# Side-chain edits in a minibinder against an archaeal DUF1653 domain

An arginine on one strand of the target, an archaeal DUF1653 domain-containing protein, offered a positive charge beside an aromatic patch. A 92-residue minibinder directed at this surface was edited stepwise, and each mutant was compared with the parent sequence, the best design up to that point. All structures and changes in binding were computed, and none was checked by experiment.

Target: MKIKVFGGLVHFKGKRYRAIIATTSQKRVIEIFKNKDIWMSLYEIRNYWTETVNKFEVALALSEPDTIFYTESFSYNKRNYIKLI

Starting binder: MSRVAKKLIRAILRLIGFLVPKLGEERKRALRERLSKISAEKVQEILIKLQEYVPIPPSPEEARRYREYAEKNAKENERIIEEIIDKVIRSN

Modelled complex:
Amino acid sequence: MKIKVFGGLVHFKGKRYRAIIATTSQKRVIEIFKNKDIWMSLYEIRNYWTETVNKFEVALALSEPDTIFYTESFSYNKRNYIKLI
Amino acid sequence: MSRVAKKLIRAILRLIGFLVPKLGEERKRALRERLSKISAEKVQEILIKLQEYVPIPPSPEEARRYREYAEKNAKENERIIEEIIDKVIRSN
Repeated sequence: MKIKVFGGLVHFKGKRYRAIIATTSQKRVIEIFKNKDIWMSLYEIRNYWTETVNKFEVALALSEPDTIFYTESFSYNKRNYIKLI
Repeated sequence: MSRVAKKLIRAILRLIGFLVPKLGEERKRALRERLSKISAEKVQEILIKLQEYVPIPPSPEEARRYREYAEKNAKENERIIEEIIDKVIRSN
């Protein structure tokens, strides 16, 4: 399967974030979040997640596949992404 | 139009459906045509800006409650959507 970079909305620890992940499918996005004890429903992934074309996001996510990067910023051009450990 | 650009436009229209639930099909089609004329990068910038305003309902039941609120605020939501689209398109 080809790796794609997905981005979307997530809620955890009382805040909403934009998150990105380089992985093979939206199903894998759900599994990766579940491994971090963050539940993502099919409803949420279907409605709020899609592939990103933002070059910064693509480069960052591809540097570590299957890794969640998240931010409080919804600004397209200035993103302070944090790796979720 | 690229496969990813088509997905971004669909995602925008889905988010707009949460903010303006009774937006008619003719107006959705006009929005789709308008978005298809700009770069995928600008389409995604619009998507990200819209995501700031959209609630994240955890279930279809809560989505129904957000729909009721959105219907009452549809005019303001339409104004916000148009302002975001115009700003991004003009930003060159």

Helix 1 of the binder lay along target N47, Y48, E51 and V53. Helix 3 ran from target V53 past Y76 and F74 to that arginine, R18, and the following loop met target L9 and R16. All edits refer to the binder.

## L15K, Q44N and Y69E

This mutant scored below the parent sequence. In helix 3, the shorter N44 kept a hydrogen bond to target T52 but lost Y76 and the backbone bonds to V53 and N54. That loss may have outweighed a new bond from K15 to the target N47 backbone. Position 69 made no steady contact.

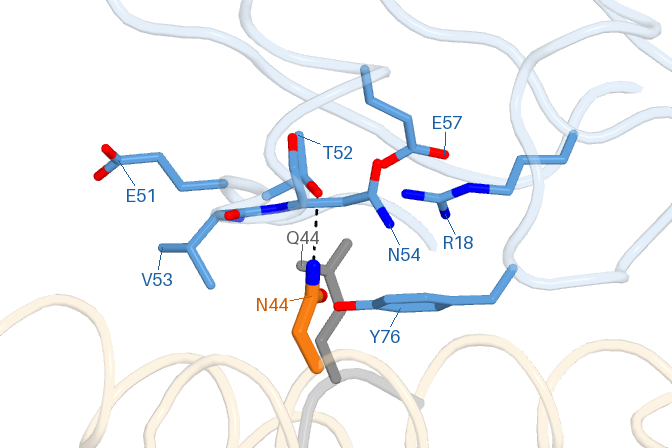
Q44N near target T52, V53, N54 and Y76, with the old side chain gray, the new one orange and target residues blue. The close-ups each come from a single predicted structure, whose polar contacts are dashed; the text follows the consensus of the predictions, so the two can differ.

## I56V

I56V left predicted binding about the same and was not kept. The smaller loop residue still touched target L9 and R16, and its lost contact with Y48 appeared dispensable.

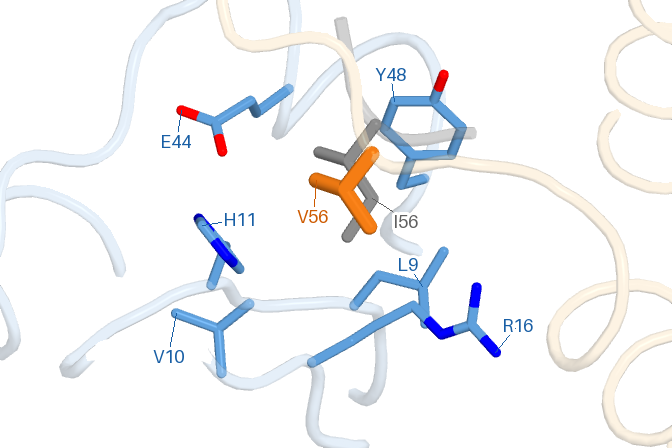
I56V beside target L9, R16 and Y48.

## R14Q and P55K

Together, R14Q and P55K were predicted to impair binding. In helix 1, position 14 traded a hydrogen bond to the target R46 backbone for one to N47, while K55 only grazed target R16. Binder K7 also lost its salt bridge to target E51.

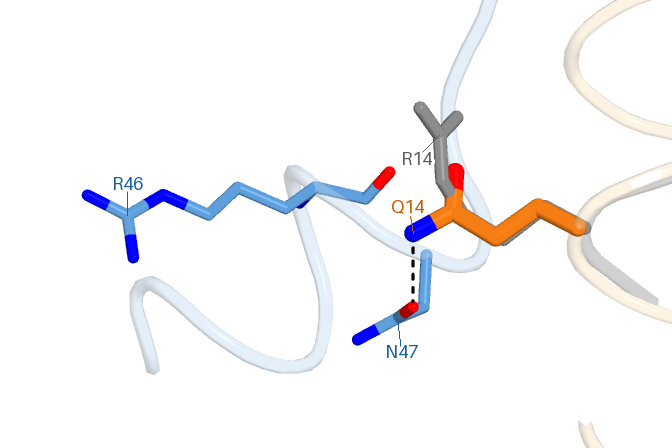
R14Q with target R46 and N47.

## A11R, A40V and E45K

This combination scored far below the parent sequence. No reliable complex was modelled, so the contacts offered no explanation. Originally, A11 had skimmed target T50, A40 had rested on V53 and E45 on Y76.

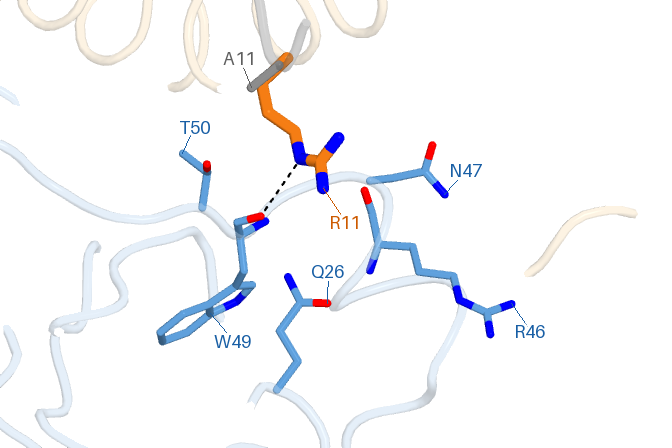
A11R near target R46, N47, W49 and T50.

## K7Y, L47Y and Q51Y

The three tyrosines were predicted to impair binding severely, and the binder's placement became uncertain. They replaced the K7 salt bridge, a leucine near target T50, and a glutamine hydrogen-bonded to target R18 and the Y48 backbone. Crowding was a possible cause.

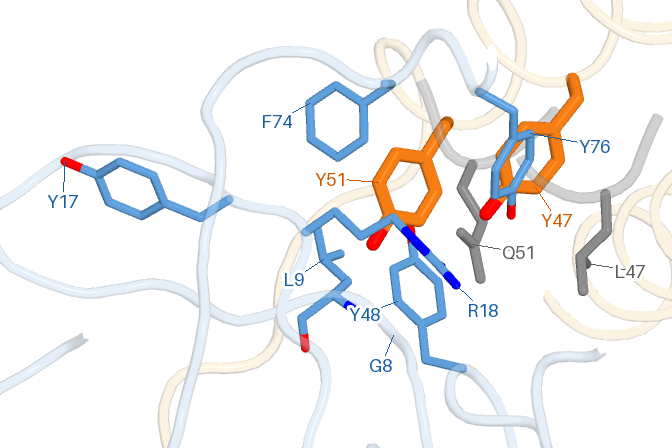
Q51Y and L47Y near target L9, R18, Y48 and F74.

## R14H, Q44H and E52K

This mutant also fell far below the parent sequence, without a dependable docked structure. It altered the residues bonding to target R46, T52 and R16 at once, so no single edit could be blamed.

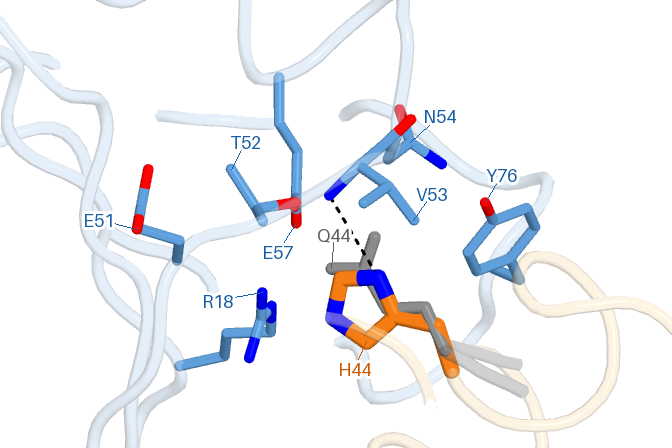
Q44H among target T52, V53, N54 and Y76.

## Q44V and V54F

A large impairment of binding was predicted for this pair, and the model settled on no clear arrangement. Valine could not reproduce the side-chain hydrogen bonds of Q44, and phenylalanine added bulk where the binder's loop backbone met target R16.

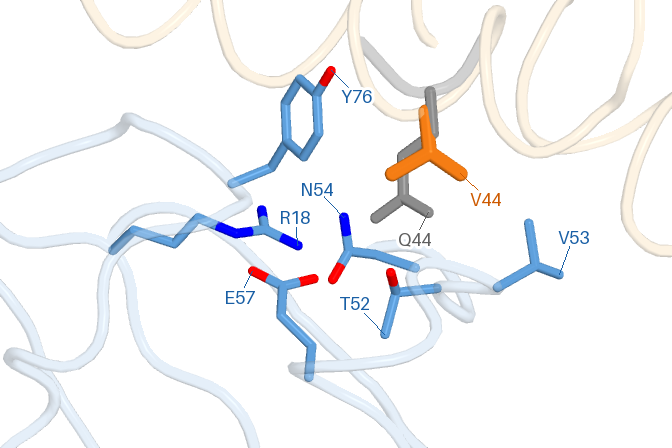
Q44V facing target T52, V53 and Y76.

## E45Q

E45Q was predicted to improve binding and was carried forward. Both residues lay against target Y76 from helix 3, so a neutral amide may have suited the ring better than a carboxylate, which is costly to shield from water. The gain came although binder Q51 lost contacts with target R18 and F74.

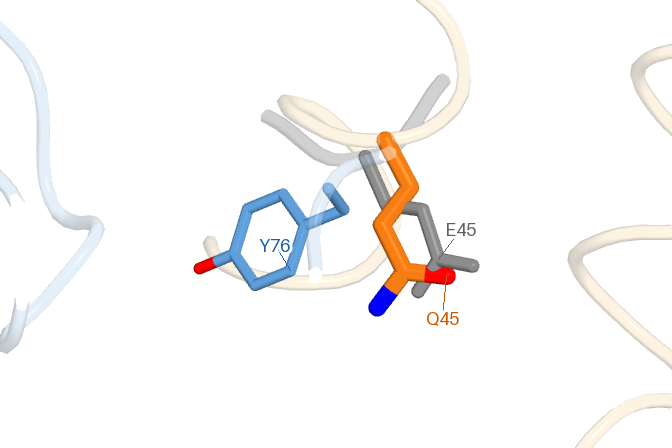
E45Q against target Y76.

## A63E

A63E, in helix 4, scored below the new parent sequence. Glutamate pressed on target Y43, which alanine had hardly reached, but binder F18 lost target N47 and binder P57 lost Y48. The larger, charged side chain may have displaced this edge of the interface.

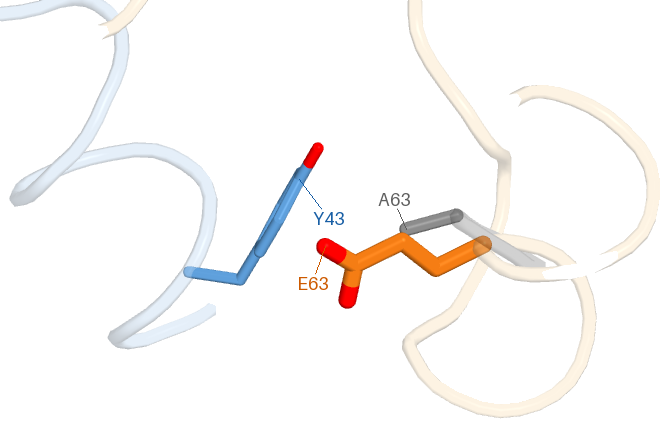
A63E next to target Y43.

## R14N and I48V

These edits were predicted to impair binding greatly. N14 made only glancing contact with target R46 and N47, losing the arginine's backbone bond. In helix 3, V48 retained target R18 and F74 but no longer reached Y76.

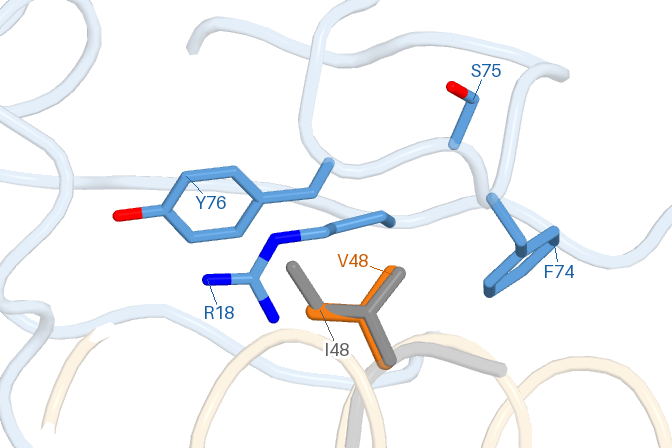
I48V with target R18, F74, S75 and Y76.

## I48V

Alone, I48V still scored far below the parent sequence, enough to account for the preceding result. Contact with target Y76 was again lost, and new hydrogen bonds from binder Q44 to target E57 and binder Q51 to target R18 did not compensate. Isoleucine's extra carbon apparently filled the aromatic patch.

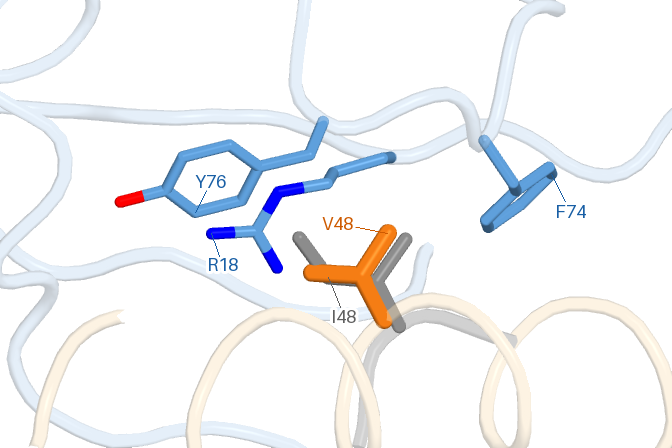
I48V with target R18, F74 and Y76.

## V4L, F18Y and E41D

The prediction for this mutant was impaired binding. Y18 hydrogen-bonded to target Y43 and N47 but gave up packing on Y48, D41 bonded to target Y76, and L4 kept valine's partners. The added bonds may not have repaid the cost of burying polar groups.

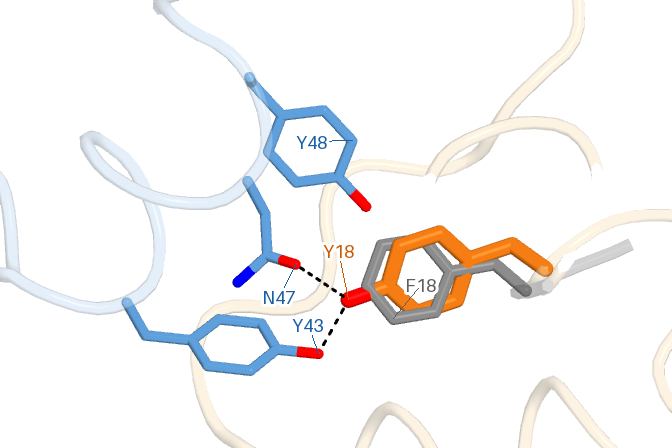
F18Y beside target Y43, N47 and Y48.

## P58G

P58G scored below the parent sequence. This loop proline had scarcely touched the target, yet without it binder Q51 and I56 lost contacts with target Y48, and P60 left target Y43, although other contacts formed. Its rigid ring probably helped shape the loop.

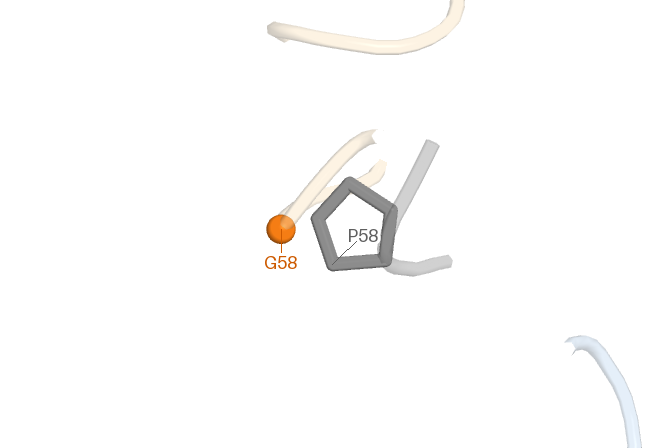
P58G, with no target residue close enough to be drawn.

## A11V, R14N and I56V

This set was predicted to improve binding and became the parent sequence. V11 added nonpolar packing on target Y48 and T50, while N14 bonded to the N47 backbone and lay against Y48. Binder R10 took over the bond to the target R46 backbone, and V56 and F18 lost their contacts. Helix 1 seemed to have found a better seat, although no edit could be credited individually.

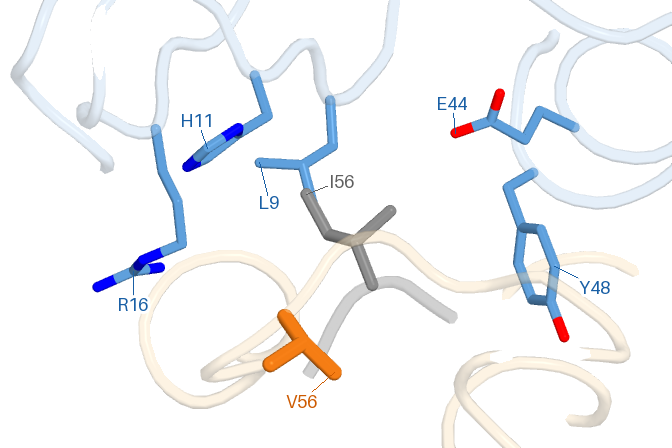
I56V near target L9, H11, R16 and Y48.

## Q51E

Q51E scored above the parent sequence and was retained. In helix 3, a hydrogen bond to target R18 became a salt bridge, and the side chain packed on L9, R18 and F74. Charge complementarity was the likely benefit, despite a lost salt bridge between binder R3 and target E51.

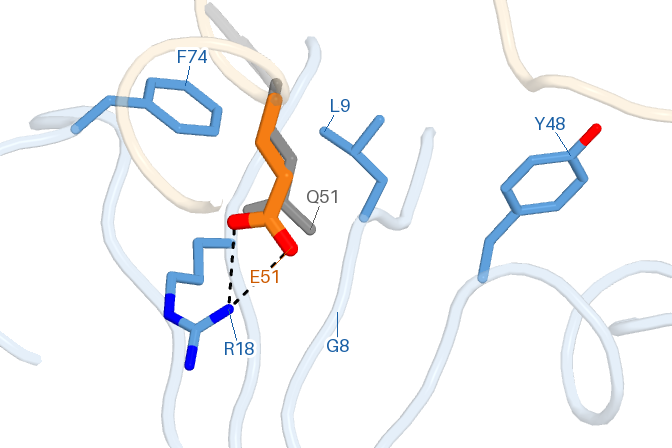
Q51E with target L9, R18 and F74.

## V54R

V54R scored level with the parent sequence and was set aside. The loop arginine formed a salt bridge with target E44 and touched Y48, but packing on target L9 and H11 was lost. These changes may have cancelled out.

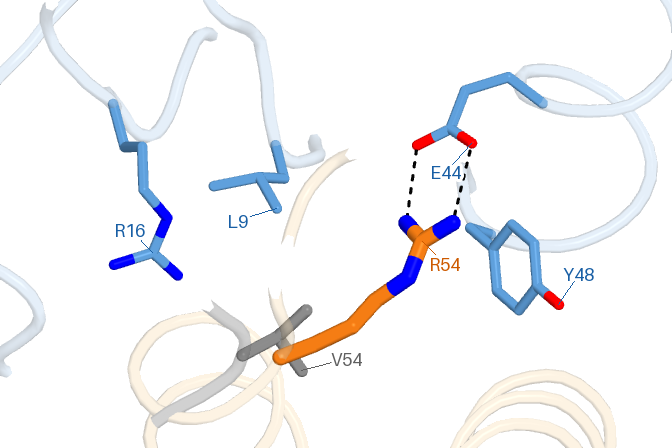
V54R among target L9, R16, E44 and Y48.

## Q44R

On its own, Q44R was predicted to impair binding severely, and no trustworthy complex emerged. Glutamine had bonded to target T52 and the V53 backbone while packing on Y76. The longer, charged arginine presumably could not fit this arrangement.

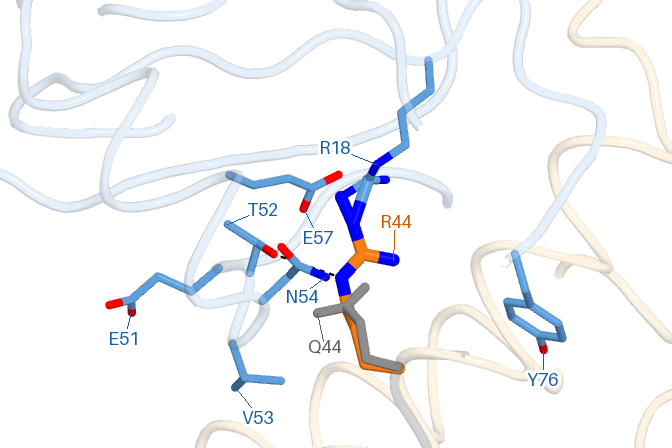
Q44R near target T52, V53 and Y76.

## N14Q, L47T and E52K

This mutant scored far below the parent sequence. Q14 lost the bond to the target N47 backbone, T47 made no steady contact, and the binder's loop lost packing on target L9, H11 and Y48. K52 kept glutamate's contacts but may have been repelled by target R16.

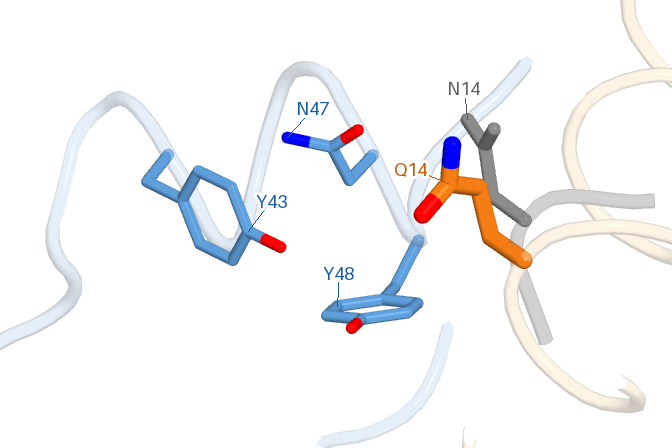
N14Q beside target Y43, N47 and Y48.

## A40V and E52G

Binding was predicted to improve with this pair, and both edits were kept. V40 presented more nonpolar surface to target V53. G52 gave up packing on target F74 but preserved the R16 hydrogen bond, which needed only backbone. Binder E51 gained contact with target G8, and P58 with L9, suggesting a closer approach. The two contributions were not separated.

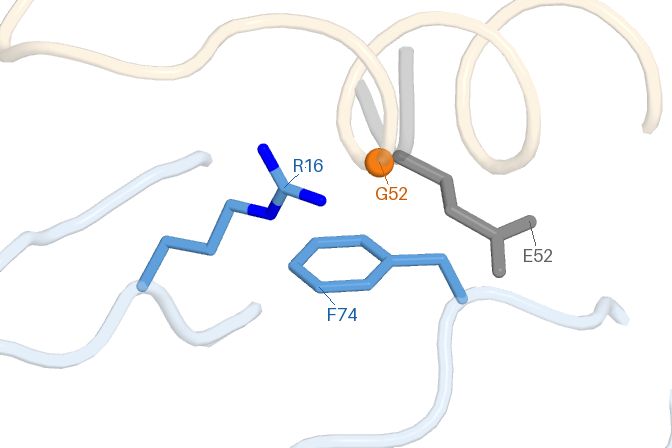
E52G near target R16 and F74.

## Best design

The best design combined A11V, R14N, A40V, E45Q, Q51E, E52G and I56V. It scored far above the starting binder, and its interface was modelled with confidence.

Final binder: MSRVAKKLIRVILNLIGFLVPKLGEERKRALRERLSKISVEKVQQILIKLEGYVPVPPSPEEARRYREYAEKNAKENERIIEEIIDKVIRSN

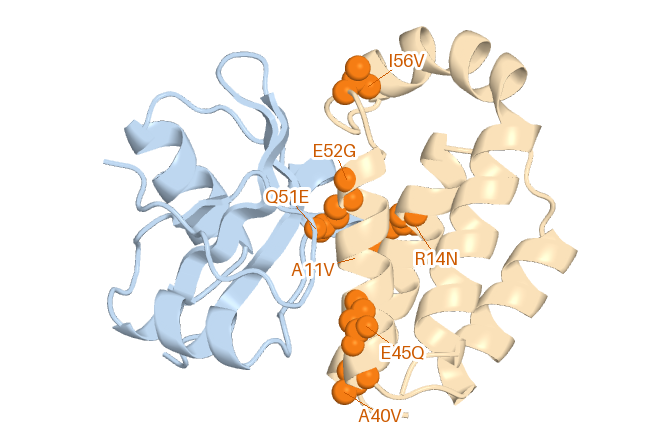
The whole final complex, with the target pale blue, the binder pale orange and side chains that differ from the start as orange spheres.

## What the predictions favored

Helix 3 carried the core of the interface. The predictions favored glutamine at binder position 44 for hydrogen bonds to target T52 and V53, and isoleucine at 48 to span target R18, F74 and Y76. They also preferred neutral glutamine at 45 against target Y76, and glutamate at 51 opposite target R18.

Support for other positions came from combined edits. In helix 1, valine at 11 and asparagine at 14 suited the target surface around N47, Y48 and T50. Valine at 40 and glycine at 52 succeeded together. In the loop, proline was preferred to glycine at 58, whereas 54 and 56 tolerated the single edits tried.

The predictions argued against shortening binder I48, placing glutamate at 63, and replacing Q44, since every mutant that changed that glutamine scored lower. Lysine at 52, near target R16, appeared only in poor combinations. Extra hydrogen bonds or salt bridges generally brought no predicted gain when existing packing was lost.